# Fitting a nanobody to a SiaC family protein

This site poses the problem of covering exposed hydrophobic side chains while satisfying the acids and lysines beside them, since burying a charge without a partner is costly. The target was a SiaC family regulatory phosphoprotein domain-containing protein from Cytophagales, and the binder was a nanobody. All structures and outcomes here were computed, and none was checked by experiment.

Target sequence: MTQSFVSYPGPAYPQVAIDLNASNFTLQGDSFMLLADEFYGQLTQKLRTLLNSPQLKPPLHCHFDLDYYDTKSFKCIYNILSMLQGSGKKIEVHWKIHFQDYASLETAIDLQGDFPGLNFVFD

Starting nanobody: QVQLQESGGGLVQAGGSLRLSCAASGNISYIEVMGWYRQAPGKEREFVAGISWSGRTAYADSVKGRFTISRDNAKNTVYLQMNSLKPEDTAVYYCAVDVFYWDNPDDTTTYWGQGTQVTVSS

Computed backbone of the complex, before any changes:
Amino acid sequence: MTQSFVSYPGPAYPQVAIDLNASNFTLQGDSFMLLADEFYGQLTQKLRTLLNSPQLKPPLHCHFDLDYYDTKSFKCIYNILSMLQGSGKKIEVHWKIHFQDYASLETAIDLQGDFPGLNFVFD
Amino acid sequence: QVQLQESGGGLVQAGGSLRLSCAASGNISYIEVMGWYRQAPGKEREFVAGISWSGRTAYADSVKGRFTISRDNAKNTVYLQMNSLKPEDTAVYYCAVDVFYWDNPDDTTTYWGQGTQVTVSS
């Protein structure tokens, strides 16, 4: 029986992977869909279920391995980070940085500062 | 405060072409993403194509190679060129835009057109 979930809803949507046994969540690729609230709302509920599982072995490793994201996607991801911090669980956030892009580095540093309850690791 | 005017739909025979247009007007600072969704009777709305401000594009697998999305940022207009049309492309096509406001950057509102019917006969 798989204790993982992998989804790729289509172009403009990132791939989602959740692996309860590895305590791992990954969001990978591009995010610029117009139905961002719908997609990220459903993702948030899946993550709440993961966080409430008695089988979860902290820390939960959350990988945001994104190549491109628009403003609405970023706002949705920001809200997910807020929910993760509010859970009180030990969370490690792995955030992909495009070191050739100064704005990418600034965003990562700002997120770390906004979420002191999350342990950020920059890739 | 934002109005979307869709045009270009209609009836076409299989193998034909149509070009959809959607012009956004009203209180617009900046449109980040524009796109097209479609809905056939009895089915859920599905993604067709999207385009970012910088020109990054995405297409549903069912339309790749047949449909081309483009945008004219000066006119706040998105286009969908639909070639090699098939009866399964029959649907109401909705344009959608994400509008960003410089004076309220937390307001990232999505606006939807009223839809335009595309009917592809065999």
């Amino acid at each position: 029986m798989t204790q993982s979930f992998v989804s790729y809803p289509g172009p403009a949507y990132p791939q989602v992977a959740i692996d309860l046994n590895a305590s791992n969540f990954t969001l990978q690729g591009d995010s610029f869909m117009l139905l961002a609230d719908e997609f990220y709302g459903q993702l948030t509920q899946k993550l709440r279920t993961l966080l409430n599982s008695p089988q979860l072995k902290p820390p939960l490793h959350c990988h945001f391995d994104l190549d491109y994201y628009d403003t609405k996607s970023f706002k949705c991801i920001y809200n997910i980070l807020s929910m993760l911090q509010g859970s009180g669980k030990k969370i490690e956030v792995h955030w992909k940085i495009h070191f050739q892009d100064y704005a990418s580095l600034e965003t990562a540093i700002d997120l770390q500062g906004d979420f002191p309850g999350l342990n950020f690791v920059f890739d | 405060q934002v109005q979307l005017q869709e045009s270009g739909g209609g009836l076409v025979q299989a193998g034909g072409s149509l070009r959809l247009s959607c012009a956004a007007s009203g209180n617009i600072s900046y449109i980040e993403v524009m796109g097209w969704y479609r809905q056939a009777p009895g089915k859920e709305r599905e993604f067709v194509a999207g385009i970012s401000w910088s020109g990054r594009t995405a297409y549903a697998d069912s339309v790749k190679g047949r449909f081309t999305i483009s945008r004219d940022n000066a006119k706040n207009t998105v286009y969908l060129q639909m070639n090699s049309l098939k009866p399964e492309d029959t649907a109401v096509y909705y344009c959608a835009v994400d509008v960003f406001y410089w004076d309220n950057p937390d307001d990232t509102t999505t606006y939807w057109g009223q839809g335009t019917q595309v009917t592809v006969s065999s």

Numbering runs sequentially along each chain and follows no antibody scheme. All replacements were in the binder. Each mutant was built on the running best, initially the starting nanobody, and compared with it.

## CDR2 and the target's aromatic loop residues

The first mutant combined R56->F and T57->I in CDR2. R56 had formed a salt bridge with target D30 and lain against target F32 and Y68, while T57 only grazed F32. The pair was predicted to be tolerated, with no real gain, and was not kept. F56 retained the aromatic contacts without the bridge, and binder S54 gained a hydrogen bond to Y68, so gains and losses may have cancelled.

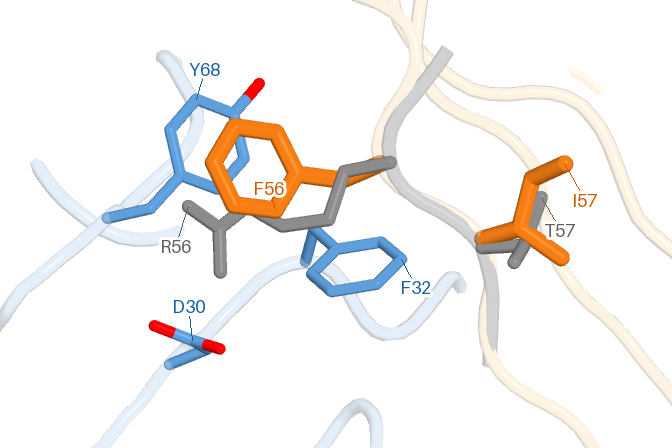
R56->F and T57->I are shown near target D30, F32 and Y68, with old side chains gray, new ones orange and target residues blue. Dashes in these pictures mark polar contacts in a single prediction; the text goes by what most predictions agree on, which may be fewer bonds.

Next came G35->P and Y59->W, at positions that lightly brushed target L34 and P11, respectively. This mutant underperformed badly in silico. No reliable binding pose emerged, leaving no contacts to interpret. Proline may have disturbed the nanobody's strand, but its effect was not isolated.

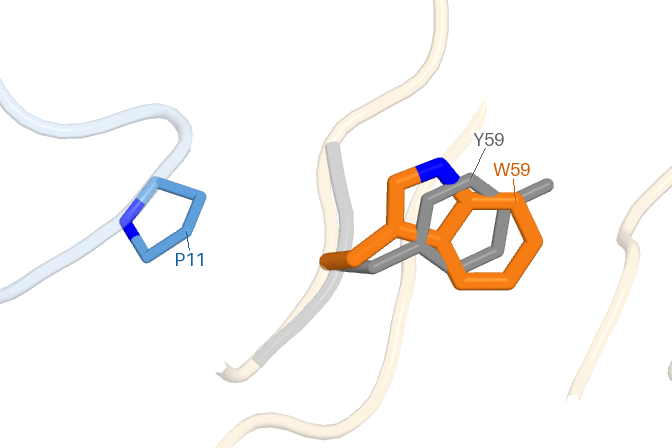
Y59->W is shown near target P11, with the mutant laid onto the earlier pose.

## Around target D70, T71 and L34

E32->V, W53->E and T110->D were made together. Binder E32 had hydrogen-bonded to the side chain and backbone of target T71, close to the like charge of target D70. W53 had no stable contact, and T110 hydrogen-bonded to target K72. The mutant outperformed the start by a wide margin in silico and became the running best.

Binder E53 took over the T71 hydrogen bonds, V32 rested against target D70 and K72, and D110 skimmed target L34 and L35. Binder S52 and S54 gained hydrogen bonds to target Y68. Moving the glutamate to CDR2 may have seated that loop better, although the acid still lay near D70 and no single replacement can take the credit.

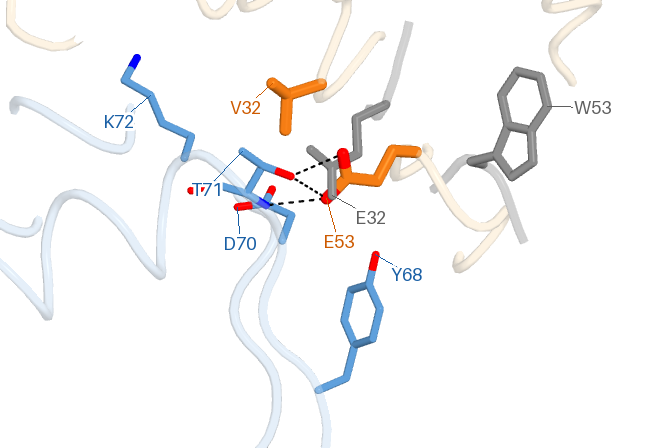
E32->V and W53->E are shown with target Y68, D70, T71 and K72.

G35->R was paired with W102->V. The glycine had slight contact with target L34, and the tryptophan had no lasting partner. The combination was predicted to be severely damaging. It could not be placed confidently on the target, perhaps because this version of the interface did not accommodate a long arginine.

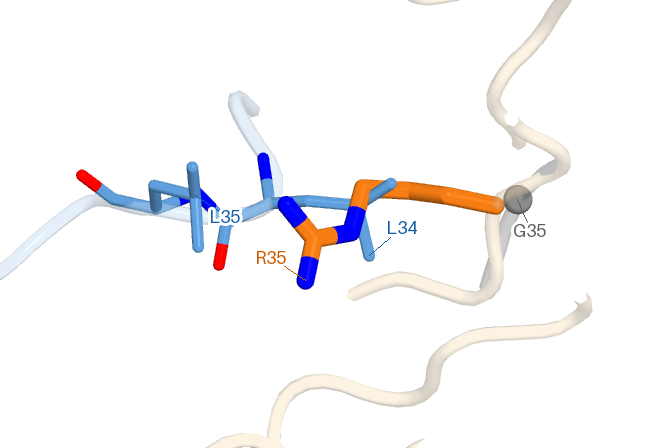
G35->R is overlaid on the earlier pose beside target L34 and L35.

E53->D and D98->N altered the binder's hydrogen-bond partner for target T71 and its salt-bridge partner for target K72. In silico, the mutant greatly underperformed the running best. D53 bonded to target Y68 instead of T71, and N98 merely touched K72, which now paired with binder D110. Aspartate was probably too short to reach T71, though neutralizing position 98 may also have mattered.

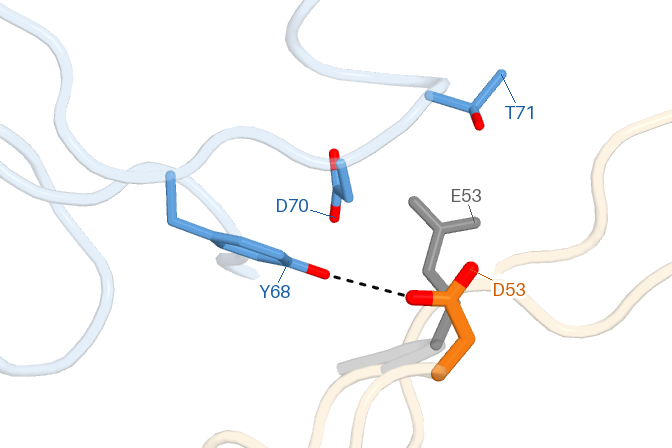
E53->D is shown beside target Y68, D70 and T71.

Another mutant carried V33->Y, A96->I and P105->Y. V33 had lain against target F32, M33 and L34, A96 had met L34, and P105 had grazed target K75. The set was predicted to be damaging. Y33 and I96 kept the same partners, and Y105 found no steady one. The added bulk apparently bought little, but the contacts did not explain the decline.

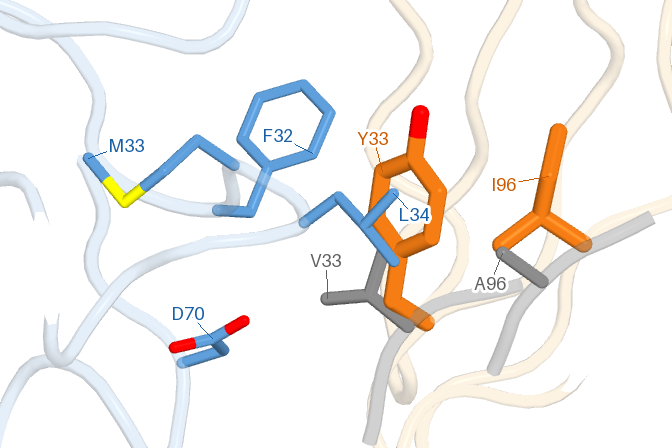
V33->Y and A96->I are shown with target F32, M33, L34 and D70.

G35->R was then tried alone, again replacing the glycine at the edge of target L34. It underperformed heavily in silico. Once more there was no trustworthy pose, so in this background the arginine was enough to cause the loss without any change at binder position 102.

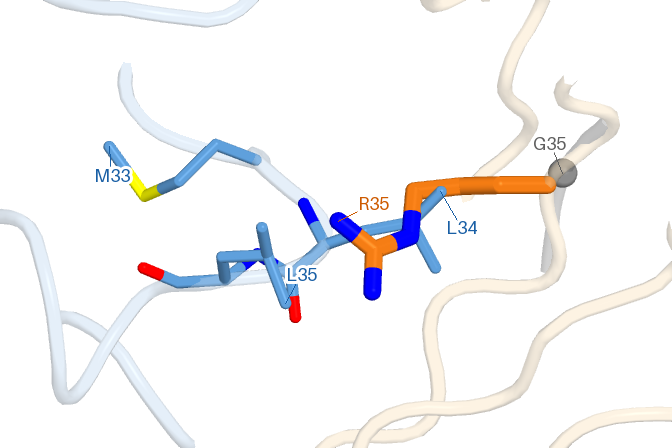
G35->R is laid onto the earlier pose near target M33, L34 and L35.

M34->R replaced the neighboring binder methionine, which scarcely reached target L34. The prediction was that it was damaging. R34 made no consistent target contact. This position usually points into a nanobody's core, so a charge there may have unsettled the support for CDR1.

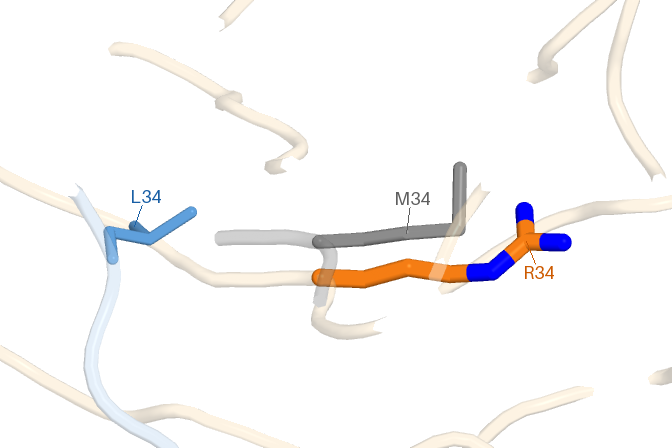
M34->R is shown with target L34.

E53->S changed only the glutamate that lay against target D70 and hydrogen-bonded to target T71. The mutant fell far short of the running best in silico. No dependable pose was found, which suggested that this arrangement needed glutamate's reach to T71 despite the nearby negative charge.

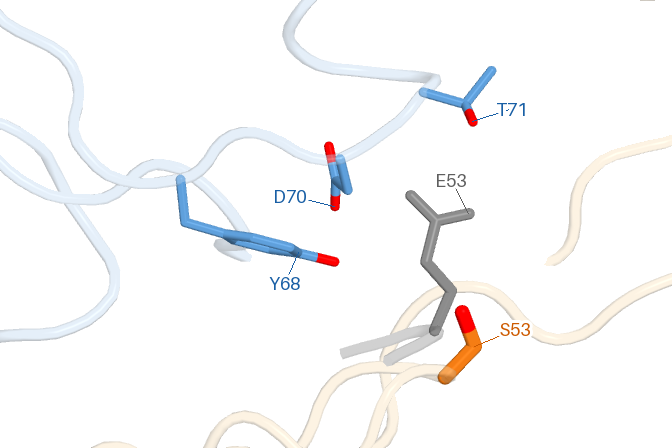
E53->S is shown near target Y68, D70 and T71.

## From target Y68 to the helix lysines

S54->I replaced a serine that both touched and hydrogen-bonded to target Y68. It was predicted to be advantageous and joined V32, E53 and D110 in the running best. I54 gave up the hydrogen bond but stayed against the tyrosine. Covering the ring with a branched hydrocarbon was probably worth more than a polar contact that water could also supply.

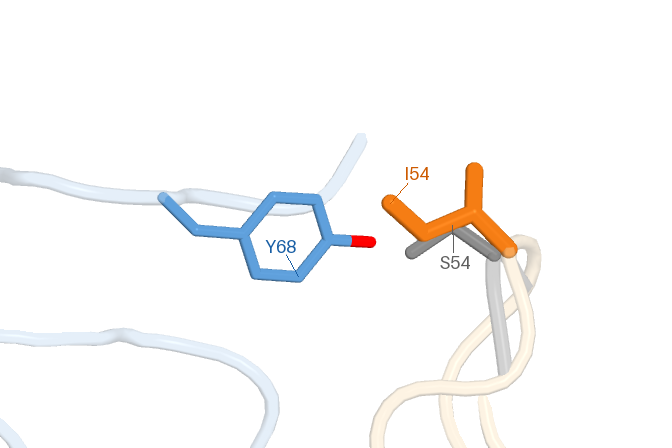
S54->I is shown beside target Y68.

T57->Q, D98->H and F100->L followed. T57 had brushed target F32, D98 had formed a salt bridge with target K72, and F100 had leaned on target T71 and K75. Together they underperformed in silico. Q57 remained peripheral, H98 touched K72 and bonded to the backbone of target L34, and L100 hardly reached the helix. The lost bridge or the thinner packing could each have contributed.

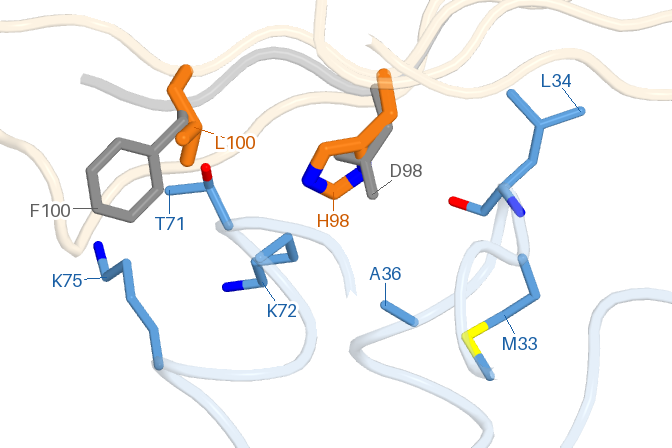
D98->H and F100->L are shown with target M33, L34, A36, T71, K72 and K75.

V32->E restored the starting residue where valine had rested on target D70 and K72. This replacement was predicted to be strongly damaging. E32 recovered its hydrogen bonds to target T71, but binder S52 lost its contact with target F32 and its hydrogen bond to target Y68. With E53 also present, the binder probably brought too much uncompensated negative charge toward D70.

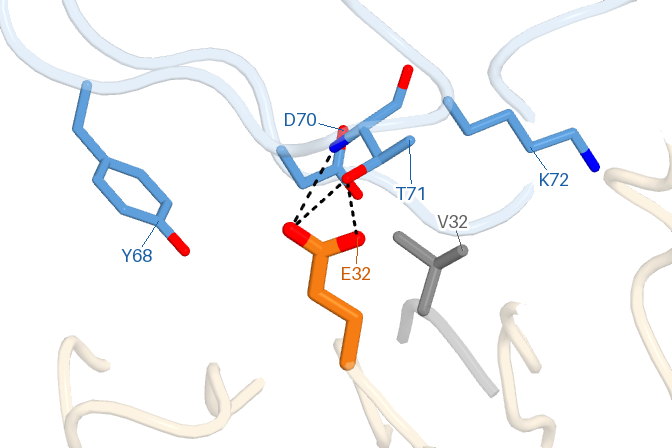
V32->E is shown among target Y68, D70, T71 and K72.

E53->D returned alongside V97->S and F100->G. E53 had bonded to target T71, V97 had skimmed target L34, and F100 had covered T71 and target K75. The mutant underperformed by a large margin in silico. D53 only grazed target Y68, S97 stayed marginal, and G100 lost touch with the helix. This again fitted aspartate being too short, although removing the phenyl ring confounded the comparison.

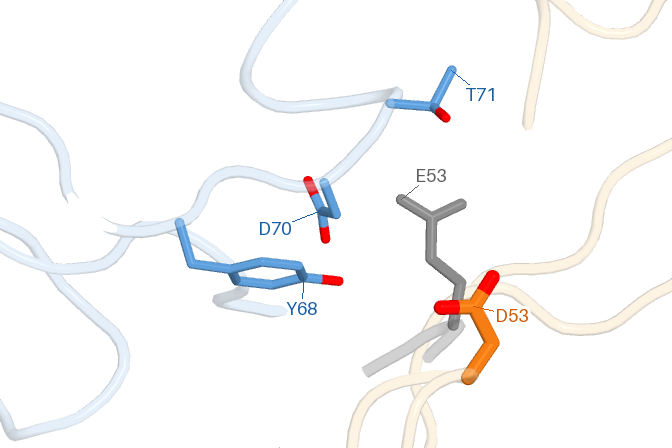
E53->D is shown with target Y68, D70 and T71.

E53->Y and T109->D replaced that same T71-bonding glutamate and a threonine in faint contact with target D37 and K72. The pair was predicted to be highly damaging. The complex could not be modelled with confidence. Tyrosine presumably could not stand in for the carboxylate, but an added acid near D37 was another possible cause.

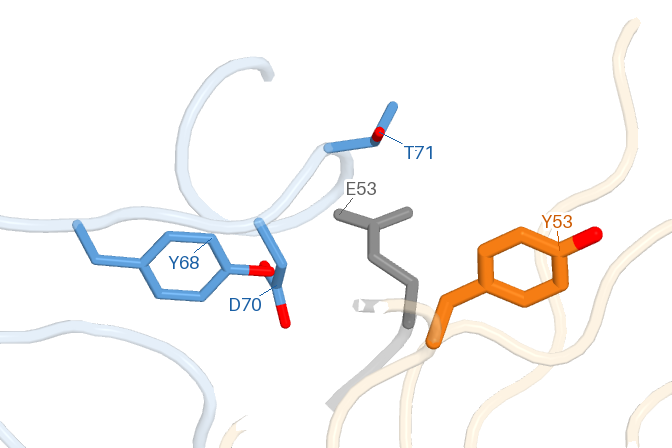
E53->Y is shown near target Y68, D70 and T71.

## The surface around target F32

V33->F, R56->K and D98->I were introduced together. V33 had contacted target F32, M33 and L34. R56 had bridged to target D30 while lying on F32 and target Y68, and D98 had paired with target K72. In silico, this mutant underperformed sharply. F33 and K56 kept their predecessors' partners, including the D30 bridge, whereas I98 exchanged the K72 bridge for contact with L34. That lost charge pair was a plausible cause, though not an isolated one.

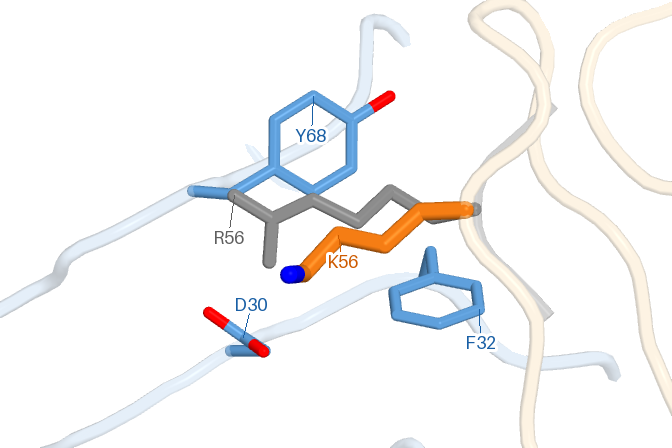
R56->K is shown with target D30, F32 and Y68.

A58->V, D98->A and F100->Y formed another combination. A58 had nestled against target P11, A12 and F32, D98 had bridged to target K72, and F100 had met target T71 and K75. These replacements were predicted to be damaging. V58 kept the same neighbors and Y100 added contact with K72, but A98 only brushed target L34. Extra packing apparently did not make up for the missing salt bridge, though valine may also have crowded its spot.

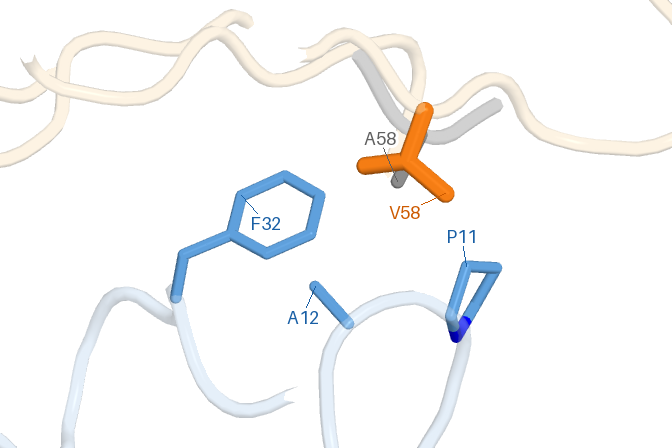
A58->V is shown with target P11, A12 and F32.

V32->E was combined with G35->R. The valine had sat against target D70 and K72, and the glycine had just reached target L34. This mutant outperformed the running best in silico, and both replacements were kept.

The pose shifted. Binder R35 formed a salt bridge with target D70, hydrogen-bonded to the backbone of target F32 and M33, and lay along L34, though near the like charge of K72. Binder E32 bonded to target T71 again, while binder E53 now bonded to target Y68.

Each replacement had been strongly damaging alone in the predictions. A likely explanation is that arginine offset the acids gathered around D70, while E32 favored a pose with room for arginine. Adding R35 clearly rescued the E32 mutant. The reverse was less certain, because the earlier arginine mutants also lacked I54.

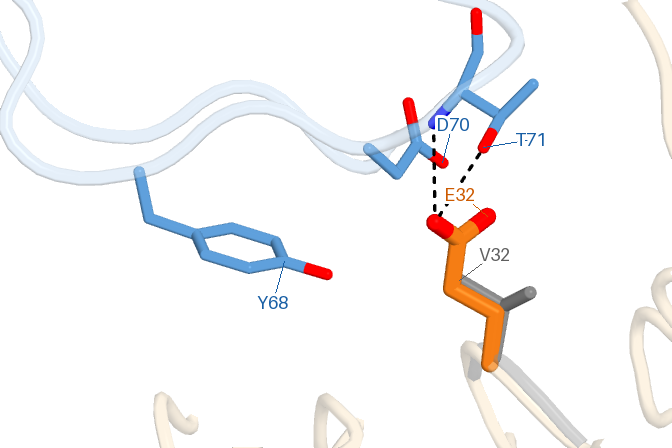
V32->E is shown with target Y68, D70 and T71, with the old binder laid onto the new pose.

## The whole interface

That mutant was the best overall. It far outperformed the start in silico and had a confidently predicted interface. It carried G35->R, W53->E, S54->I and T110->D, with position 32 back at its original glutamate.

Final nanobody: QVQLQESGGGLVQAGGSLRLSCAASGNISYIEVMRWYRQAPGKEREFVAGISEIGRTAYADSVKGRFTISRDNAKNTVYLQMNSLKPEDTAVYYCAVDVFYWDNPDDTTDYWGQGTQVTVSS

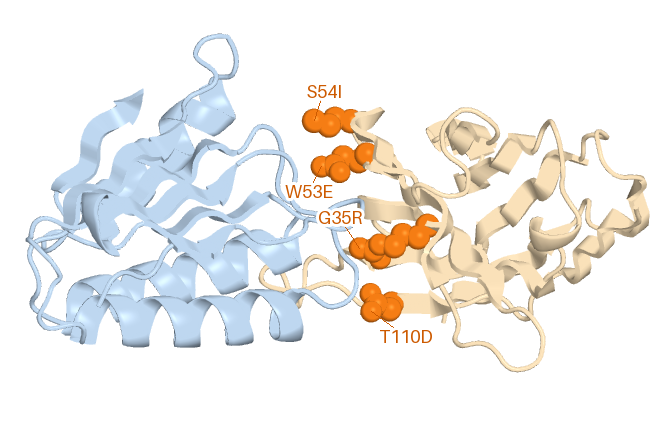
The final complex is shown with the target pale blue, the binder pale orange and the side chains that differ from the start as orange spheres.

The predictions favor a glutamate that reaches the side chain and backbone of target T71. Binder position 53 supplied it when position 32 was valine. In the best arrangement E32 supplied it, with R35 pairing with target D70 and bonding to the nearby loop backbone.

Around that center, they favor nonpolar cover: binder I54 on target Y68, binder V33 and A58 against target F32, and binder Y37 and W112 on target L34. Complementary charges completed the modelled interface, with binder R56 meeting target D30 and D67, binder D98 and D110 meeting target K72, and binder D107 meeting target K75. Many of these contacts were never tested individually.

The predictions argue against replacing binder E53 while it holds T71, and against arginine at binder position 34. Less directly, they disfavor removing the acid at 98, enlarging V33, shrinking F100 or placing proline at 35. With E53 present, they favor introducing E32 and R35 together and avoiding either one without the other.